# Designing a minibinder against a Bacteroidota nucleotidyltransferase domain

The target is a nucleotidyltransferase domain-containing protein from Bacteroidota.

Target sequence: MDTATREYLLAKKEKVSKQFKKVMQELYGERLAKVILYGSYARGDFHEESDIDFLVVLNDESINTFREVKFVNEQINKIVLEWSMAISFVPMNIKRFEKAKTPLLHFIRKEGKIL

Starting binder: NAAASRWILFSLPGGGVRIFVKAEVFDKLERAYRAALRADGIDDEDDLDEDERYEKMKEAAKDFPDDDVRVERRPQ

A model of the two together, with the target as the first chain:
Amino acid sequence: MDTATREYLLAKKEKVSKQFKKVMQELYGERLAKVILYGSYARGDFHEESDIDFLVVLNDESINTFREVKFVNEQINKIVLEWSMAISFVPMNIKRFEKAKTPLLHFIRKEGKIL
Amino acid sequence: NAAASRWILFSLPGGGVRIFVKAEVFDKLERAYRAALRADGIDDEDDLDEDERYEKMKEAAKDFPDDDVRVERRPQ
């Protein structure tokens, strides 16, 4: 990937990340604990077809992933359409975020960017 | 009738399984996925790795038309 394309995608990633966090704050309010950028855009090894990966940590004691996806989907799609940039949304409750030892959370704790 | 997005795009926990599903069958897909987990005695999908989650979601989606559900394995 050439330098001009890379800088263009980095600029889009910054704007998308800010808008995504704002939308999550609006939808979730006090339920929202953190928004974390992870994956190739956090590491810097993204390509033109990479998703922007967001972990959304919620203060709830438990959550249902399918219900959270249904709740946010319309607003996420507006961002995707505005910026032509695919978004991966992964919700997680705070207890699981703090306790789980999965490979994904290992990488997020090491390389994730809290927004 | 203005069409809202008819598709829901999401990933299972872990990020290695990406799903495209029509909104009208989203709840039915969730029930099929949980039934597939129960059929194999899996109480917590967090015990699965990403390949196993992928195979379970493909099993759940097997009876849906290809136009209604698409399941992708993402590298991690």

All structures and outcomes here are model predictions, not experimental results.

## Helix 1, strand 1 and the adjoining loop

The first variant carries A36L in binder helix 1, where alanine makes no steady target contact. Once A36L is in the sequence, predicted affinity is about the same. Leucine does not reach the target either, and the starting design remains the parent.

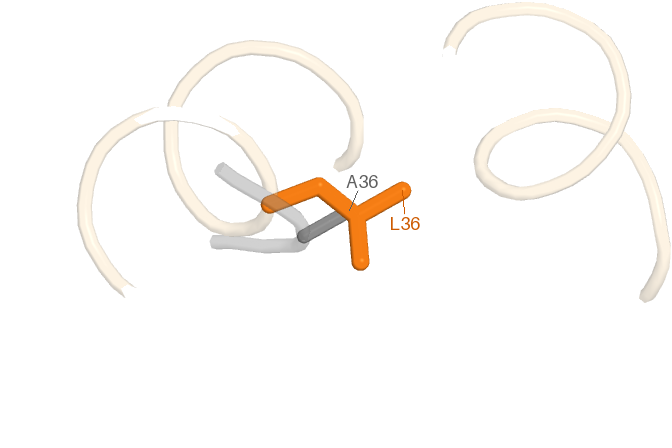
A36L, with no target residue close enough to draw; close-ups show old side chains in gray, new ones in orange and target residues in blue. These views use one predicted model apiece and draw its polar contacts as dashes; some don't hold up in repeat predictions, and the text doesn't count them.

L9R replaces a strand 1 leucine that only grazes target N73 and I87. With L9R included, the binder is predicted to outbind the parent. Arginine forms a salt bridge with target D51, so the gain probably comes from giving an underused position a partner. This variant becomes the parent.

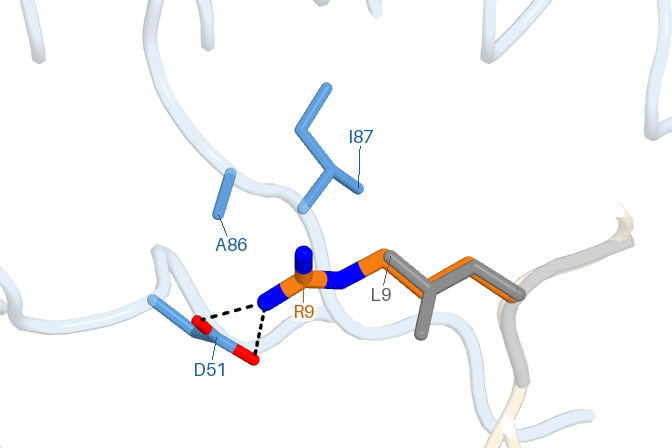
L9R with target D51, A86 and I87.

Next come F10R, L12F and Q76E. Binder F10 rests against target F66 and V69, loop residue L12 against F66, and Q76 brushes L104 and F107. The takeaway is that predicted binding deteriorates sharply. The pose shifts, R10 lies against target T65, and F12 and E76 have no steady contact. Trading an aromatic ring for a charge beside a hydrophobic patch is a plausible cause, though the edits are not separated.

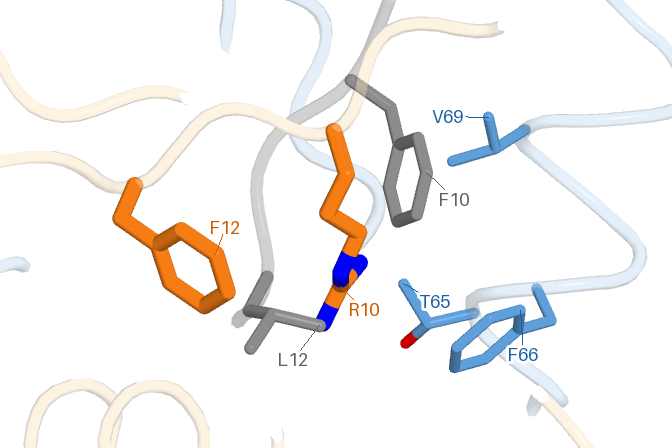
F10R and L12F with target T65, F66 and V69.

## The loops and the patch around target F66

P13Q and D46Q change binder loops, and R53E changes helix 2. P13 touches target T65, D46 forms a salt bridge with target R96, and R53 sits near that same positive charge. The expectation is that these edits strengthen binding. Q13 now lies against target I63, M92 and R96, while Q46 touches S62 and hydrogen-bonds to the I63 backbone and, through a backbone bond, to R96. E53 only grazes R96 but no longer opposes it with a like charge. Broader contact and less repulsion may both contribute, and all three edits enter the parent.

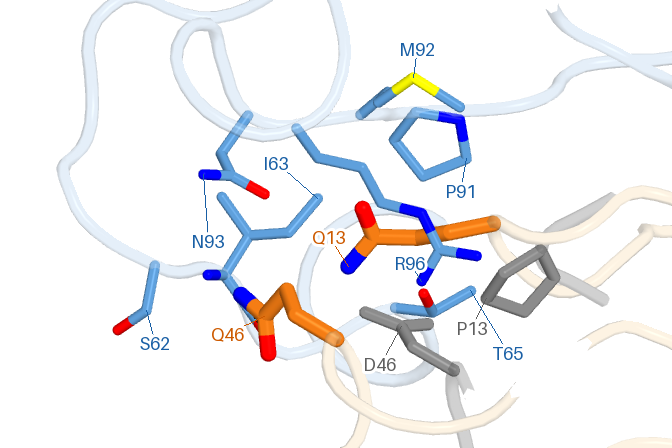
P13Q and D46Q with target S62, I63, T65, P91, M92, N93 and R96.

Consider F26Q with Q46V. F26, in binder helix 1, covers target F66, V69 and K70, and Q46 makes the hydrogen bonds just described. Relative to the parent, predicted affinity is lowered. Q26 touches K70 and bonds to the F66 backbone but leaves V69, while V46 has no steady contact. Either the lost aromatic surface or the lost polar contacts could be responsible.

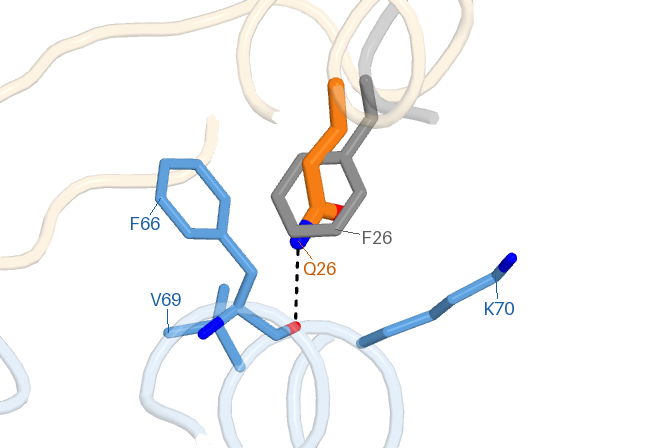
F26Q with target F66, V69 and K70.

The next variant combines L29Y, D47V and R74K. Binder L29 in helix 1 touches target F66, and loop residue D47 has no steady partner. R74, also in a loop, pairs with target D53 and hydrogen-bonds to S88. Against the parent, the computed result is worse. The pose shifts: Y29 stays on F66, V47 meets R96 and K74 pairs with D51, while binder Q13 leaves target I63 and M92. The new contacts apparently fail to compensate for the rearrangement.

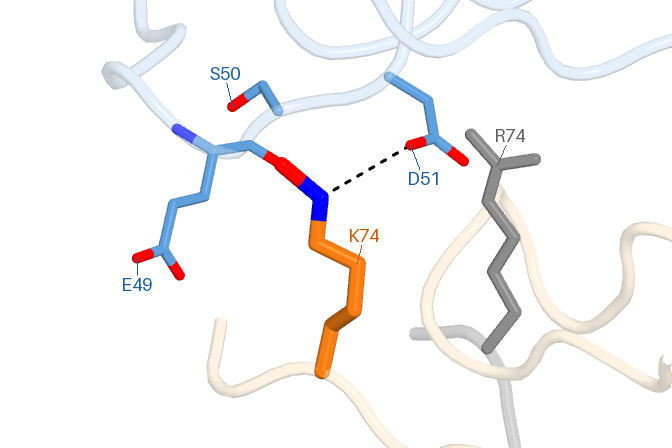
R74K with target E49, S50 and D51, the old binder laid onto the new pose.

F26K, L29M and E30L all alter binder helix 1. Each original residue touches target F66, and E30 also hydrogen-bonds to N64. Once these edits are in, predicted affinity is far lower. The model cannot place the binder reliably, so no new contacts can be read. Changing so much of the surface around F66 at once may remove the main anchor.

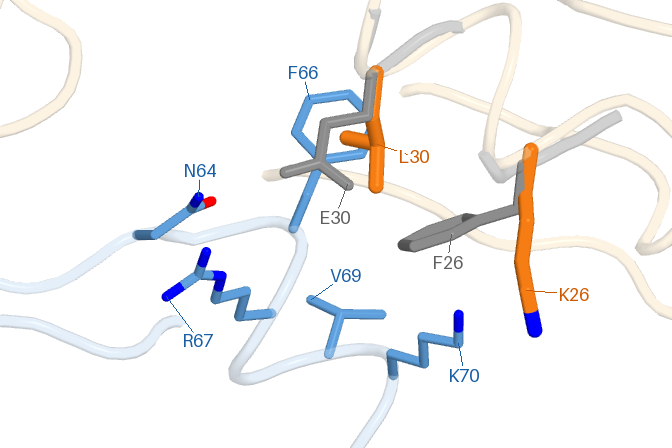
F26K and E30L with target N64, F66, R67, V69 and K70, the variant laid onto the earlier design's pose.

L12Y changes a binder loop leucine that, in this parent, sits against target T65. As long as L12Y is included, the binder is expected to underperform the parent. Tyrosine touches both T65 and F66, but neighboring binder Q13 loses target I63. The larger ring may displace the loop, so an added contact need not be a net gain.

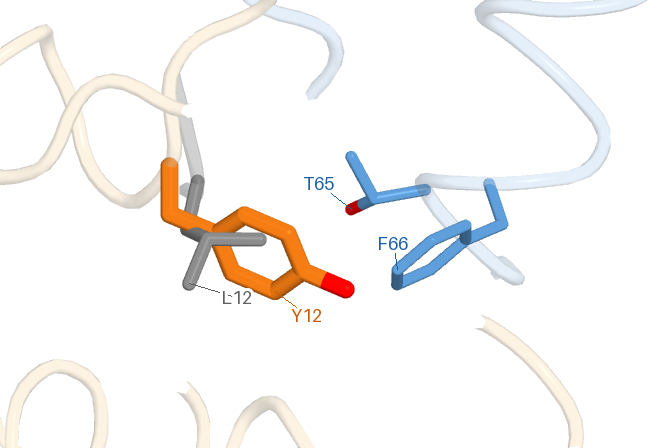
L12Y with target T65 and F66.

R18H, F26Q and E53S arrive together. R18, on binder strand 2, forms salt bridges with target D51 and D53, F26 covers the F66 patch, and binder E53 grazes target R96. The upshot is that modelled binding deteriorates greatly. H18 and S53 make no steady contact, Q26 keeps only F66, and binder Q13 loses I63, M92 and R96. Binder Q46 finds new backbone partners, but these seem unable to offset losses at several sites.

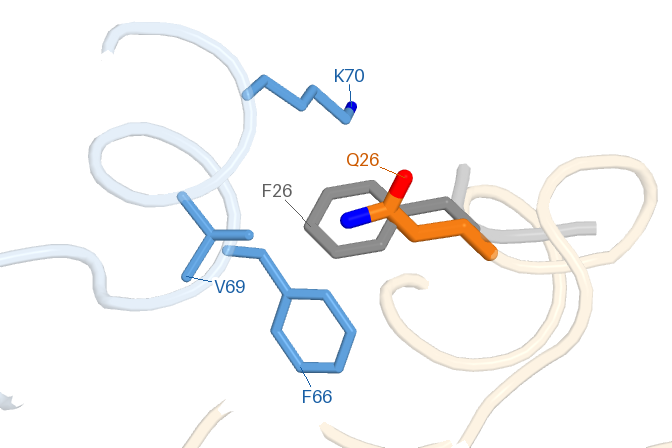
F26Q with target F66, V69 and K70.

## The target's charged sites, R96 and D51

L48F edits a binder loop residue that holds target R96 through a backbone hydrogen bond. The forecast is that L48F weakens binding. F48 only brushes R96, and the bond is gone. A side chain can affect a backbone bond indirectly, and here the ring probably changes how the loop sits.

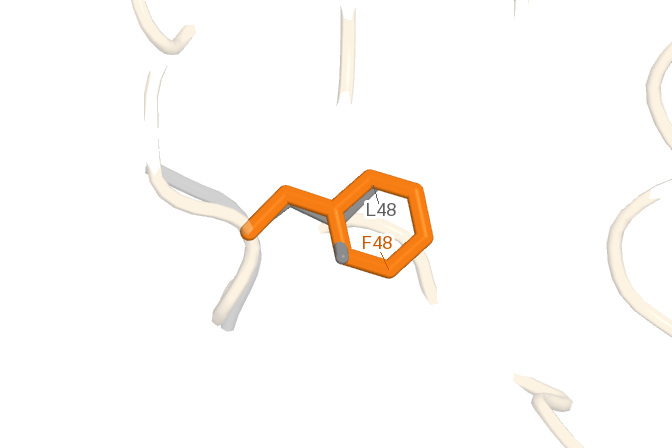
L48F, with no target residue close enough to draw.

Now take G14Q, R18N and L48W. Binder loop residue G14 lightly touches target R96 and L104, R18 pairs with D51 and D53, and L48 bonds to R96. Predicted affinity falls below the parent's. Q14 hydrogen-bonds to R96 and touches T102, but N18 and W48 have no steady contact. The result fits the earlier setbacks involving positions 18 and 48, without isolating either.

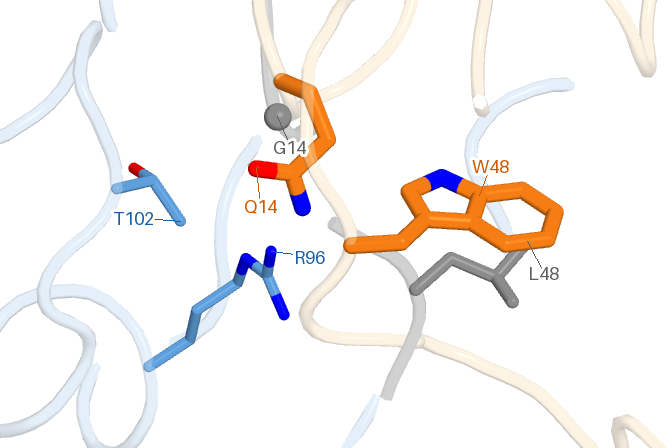
G14Q and L48W with target R96 and T102.

R9M and R74E replace two binder arginines, R9 paired with target D51 and R74 with target D53 and S88. The computed comparison with the parent comes out about even. M9 lies against D51 and S88, E74 has no steady contact, and binder D47 gains a salt bridge with target R96. These arginines therefore look replaceable, perhaps because new contacts compensate, and the benefit of L9R may owe something to reach as well as charge. The parent keeps both.

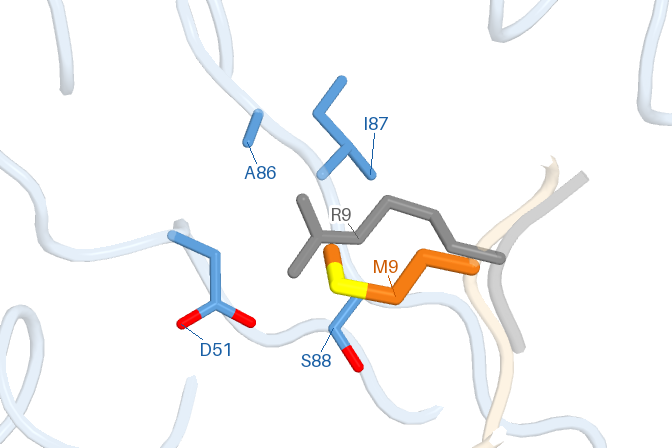
R9M with target D51, A86, I87 and S88.

## The two helices and the loop facing target M92

E50D shortens a binder helix 2 residue that touches target P103, and F64L changes a binder loop residue with no steady target contact. With both in the sequence, predicted affinity is higher. D50 only grazes P103 and L64 stays off the target, so the contacts do not explain the gain. Both edits are carried forward into a new parent.

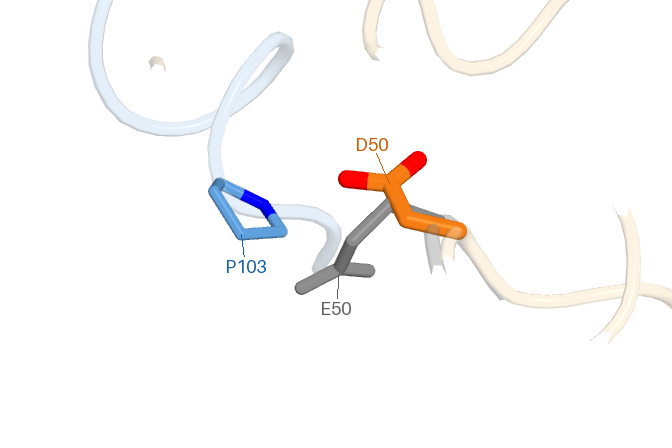
E50D with target P103.

G14D and D50F change two lightly engaged binder residues, G14 near target R96 and L104, and D50 near P103. With this pair included, the binder is predicted to fall far short of the parent. D14 forms a salt bridge with R96, but F50 has no steady contact. Binder Q13 loses target I63 and M92, and Q46 loses its bond to the E61 backbone. Replacing a flexible glycine may distort the loop, although D50F could also be responsible.

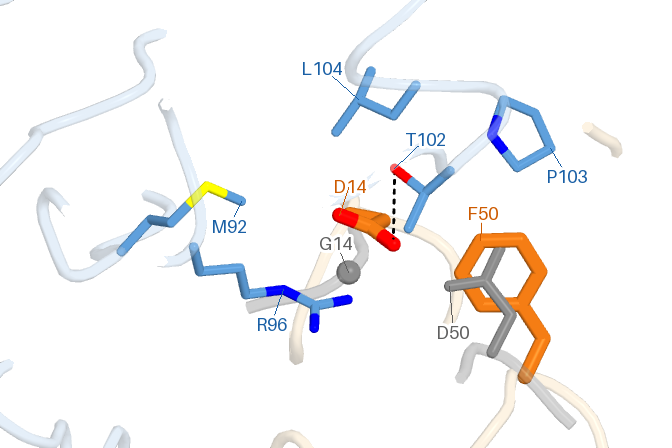
G14D and D50F with target M92, R96, T102, P103 and L104.

Q13M changes the binder glutamine lying against target I63, M92 and R96. The verdict is that predicted binding deteriorates. Methionine keeps the same partners, but binder F10 loses target T65, and binder E45 loses N64 and its bond to the T65 backbone. The nonpolar side chain may seat the loop differently, at a cost elsewhere.

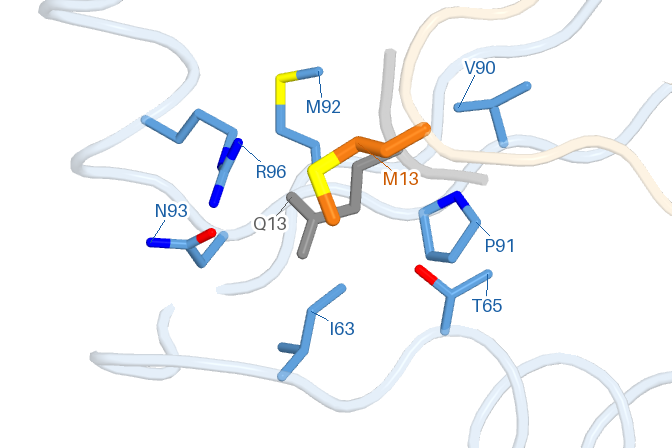
Q13M with target I63, T65, V90, P91, M92, N93 and R96.

R34I replaces a binder helix 1 arginine that just reaches target N64. The expectation is that R34I leaves binding about unchanged. Isoleucine is equally marginal there, and binder Q76 loses target L104 at no evident cost. The edit is not kept.

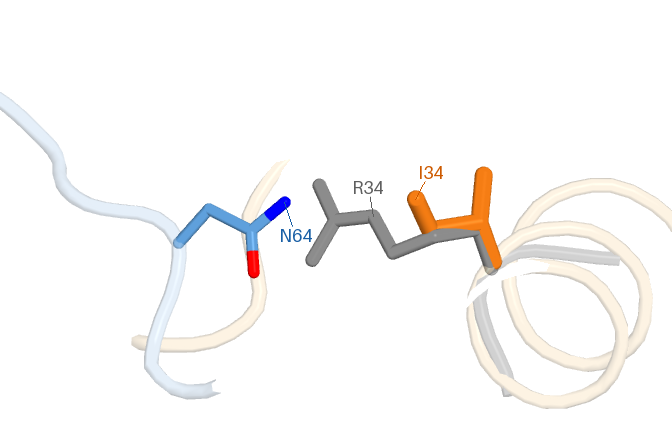
R34I with target N64.

## The interface as a whole

The best design carries L9R, P13Q, D46Q, E50D, R53E and F64L. It is predicted to bind far better than the start, with a confidently modelled interface.

Final binder: NAAASRWIRFSLQGGGVRIFVKAEVFDKLERAYRAALRADGIDDEQDLDDDEEYEKMKEAAKDLPDDDVRVERRPQ

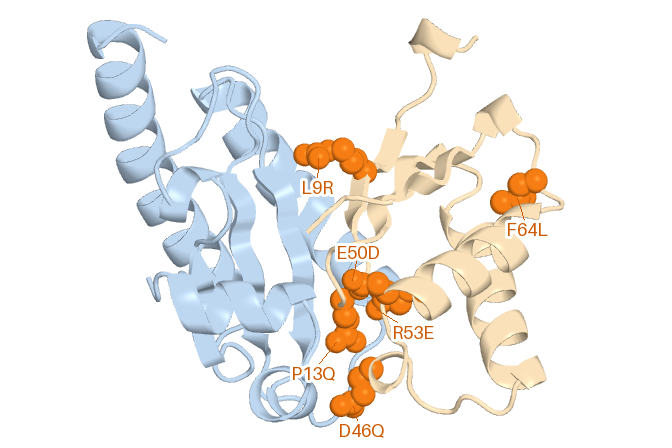
The final complex, with the target in pale blue, the binder in pale orange and side chains that differ from the start as orange spheres.

The predictions favor a hydrophobic cover for target F66 and V69, with phenylalanines at binder positions 10 and 26, and L29, Y33 and M57 also against F66. Acidic residues line its edge: binder D27 pairs with target K70, E30 with R67, and E45 hydrogen-bonds to T65. Every variant that puts a polar residue at 10 or 26 fares worse, though always alongside other edits.

Around target R96, the predictions favor glutamines at binder positions 13 and 46, leucine at 48, and glutamate at 53, which forms a salt bridge with R96 in the final model. Target D51 and D53 are met by binder arginines 9, 18 and 74, of which R18 appears hardest to spare.

The clearest things to avoid are tyrosine at binder position 12, methionine at 13 and phenylalanine at 48, each of which lowers predicted affinity on its own. Glycine at 14 also looks worth keeping, since a new contact with target R96 seems to count for little when established contacts are lost alongside it.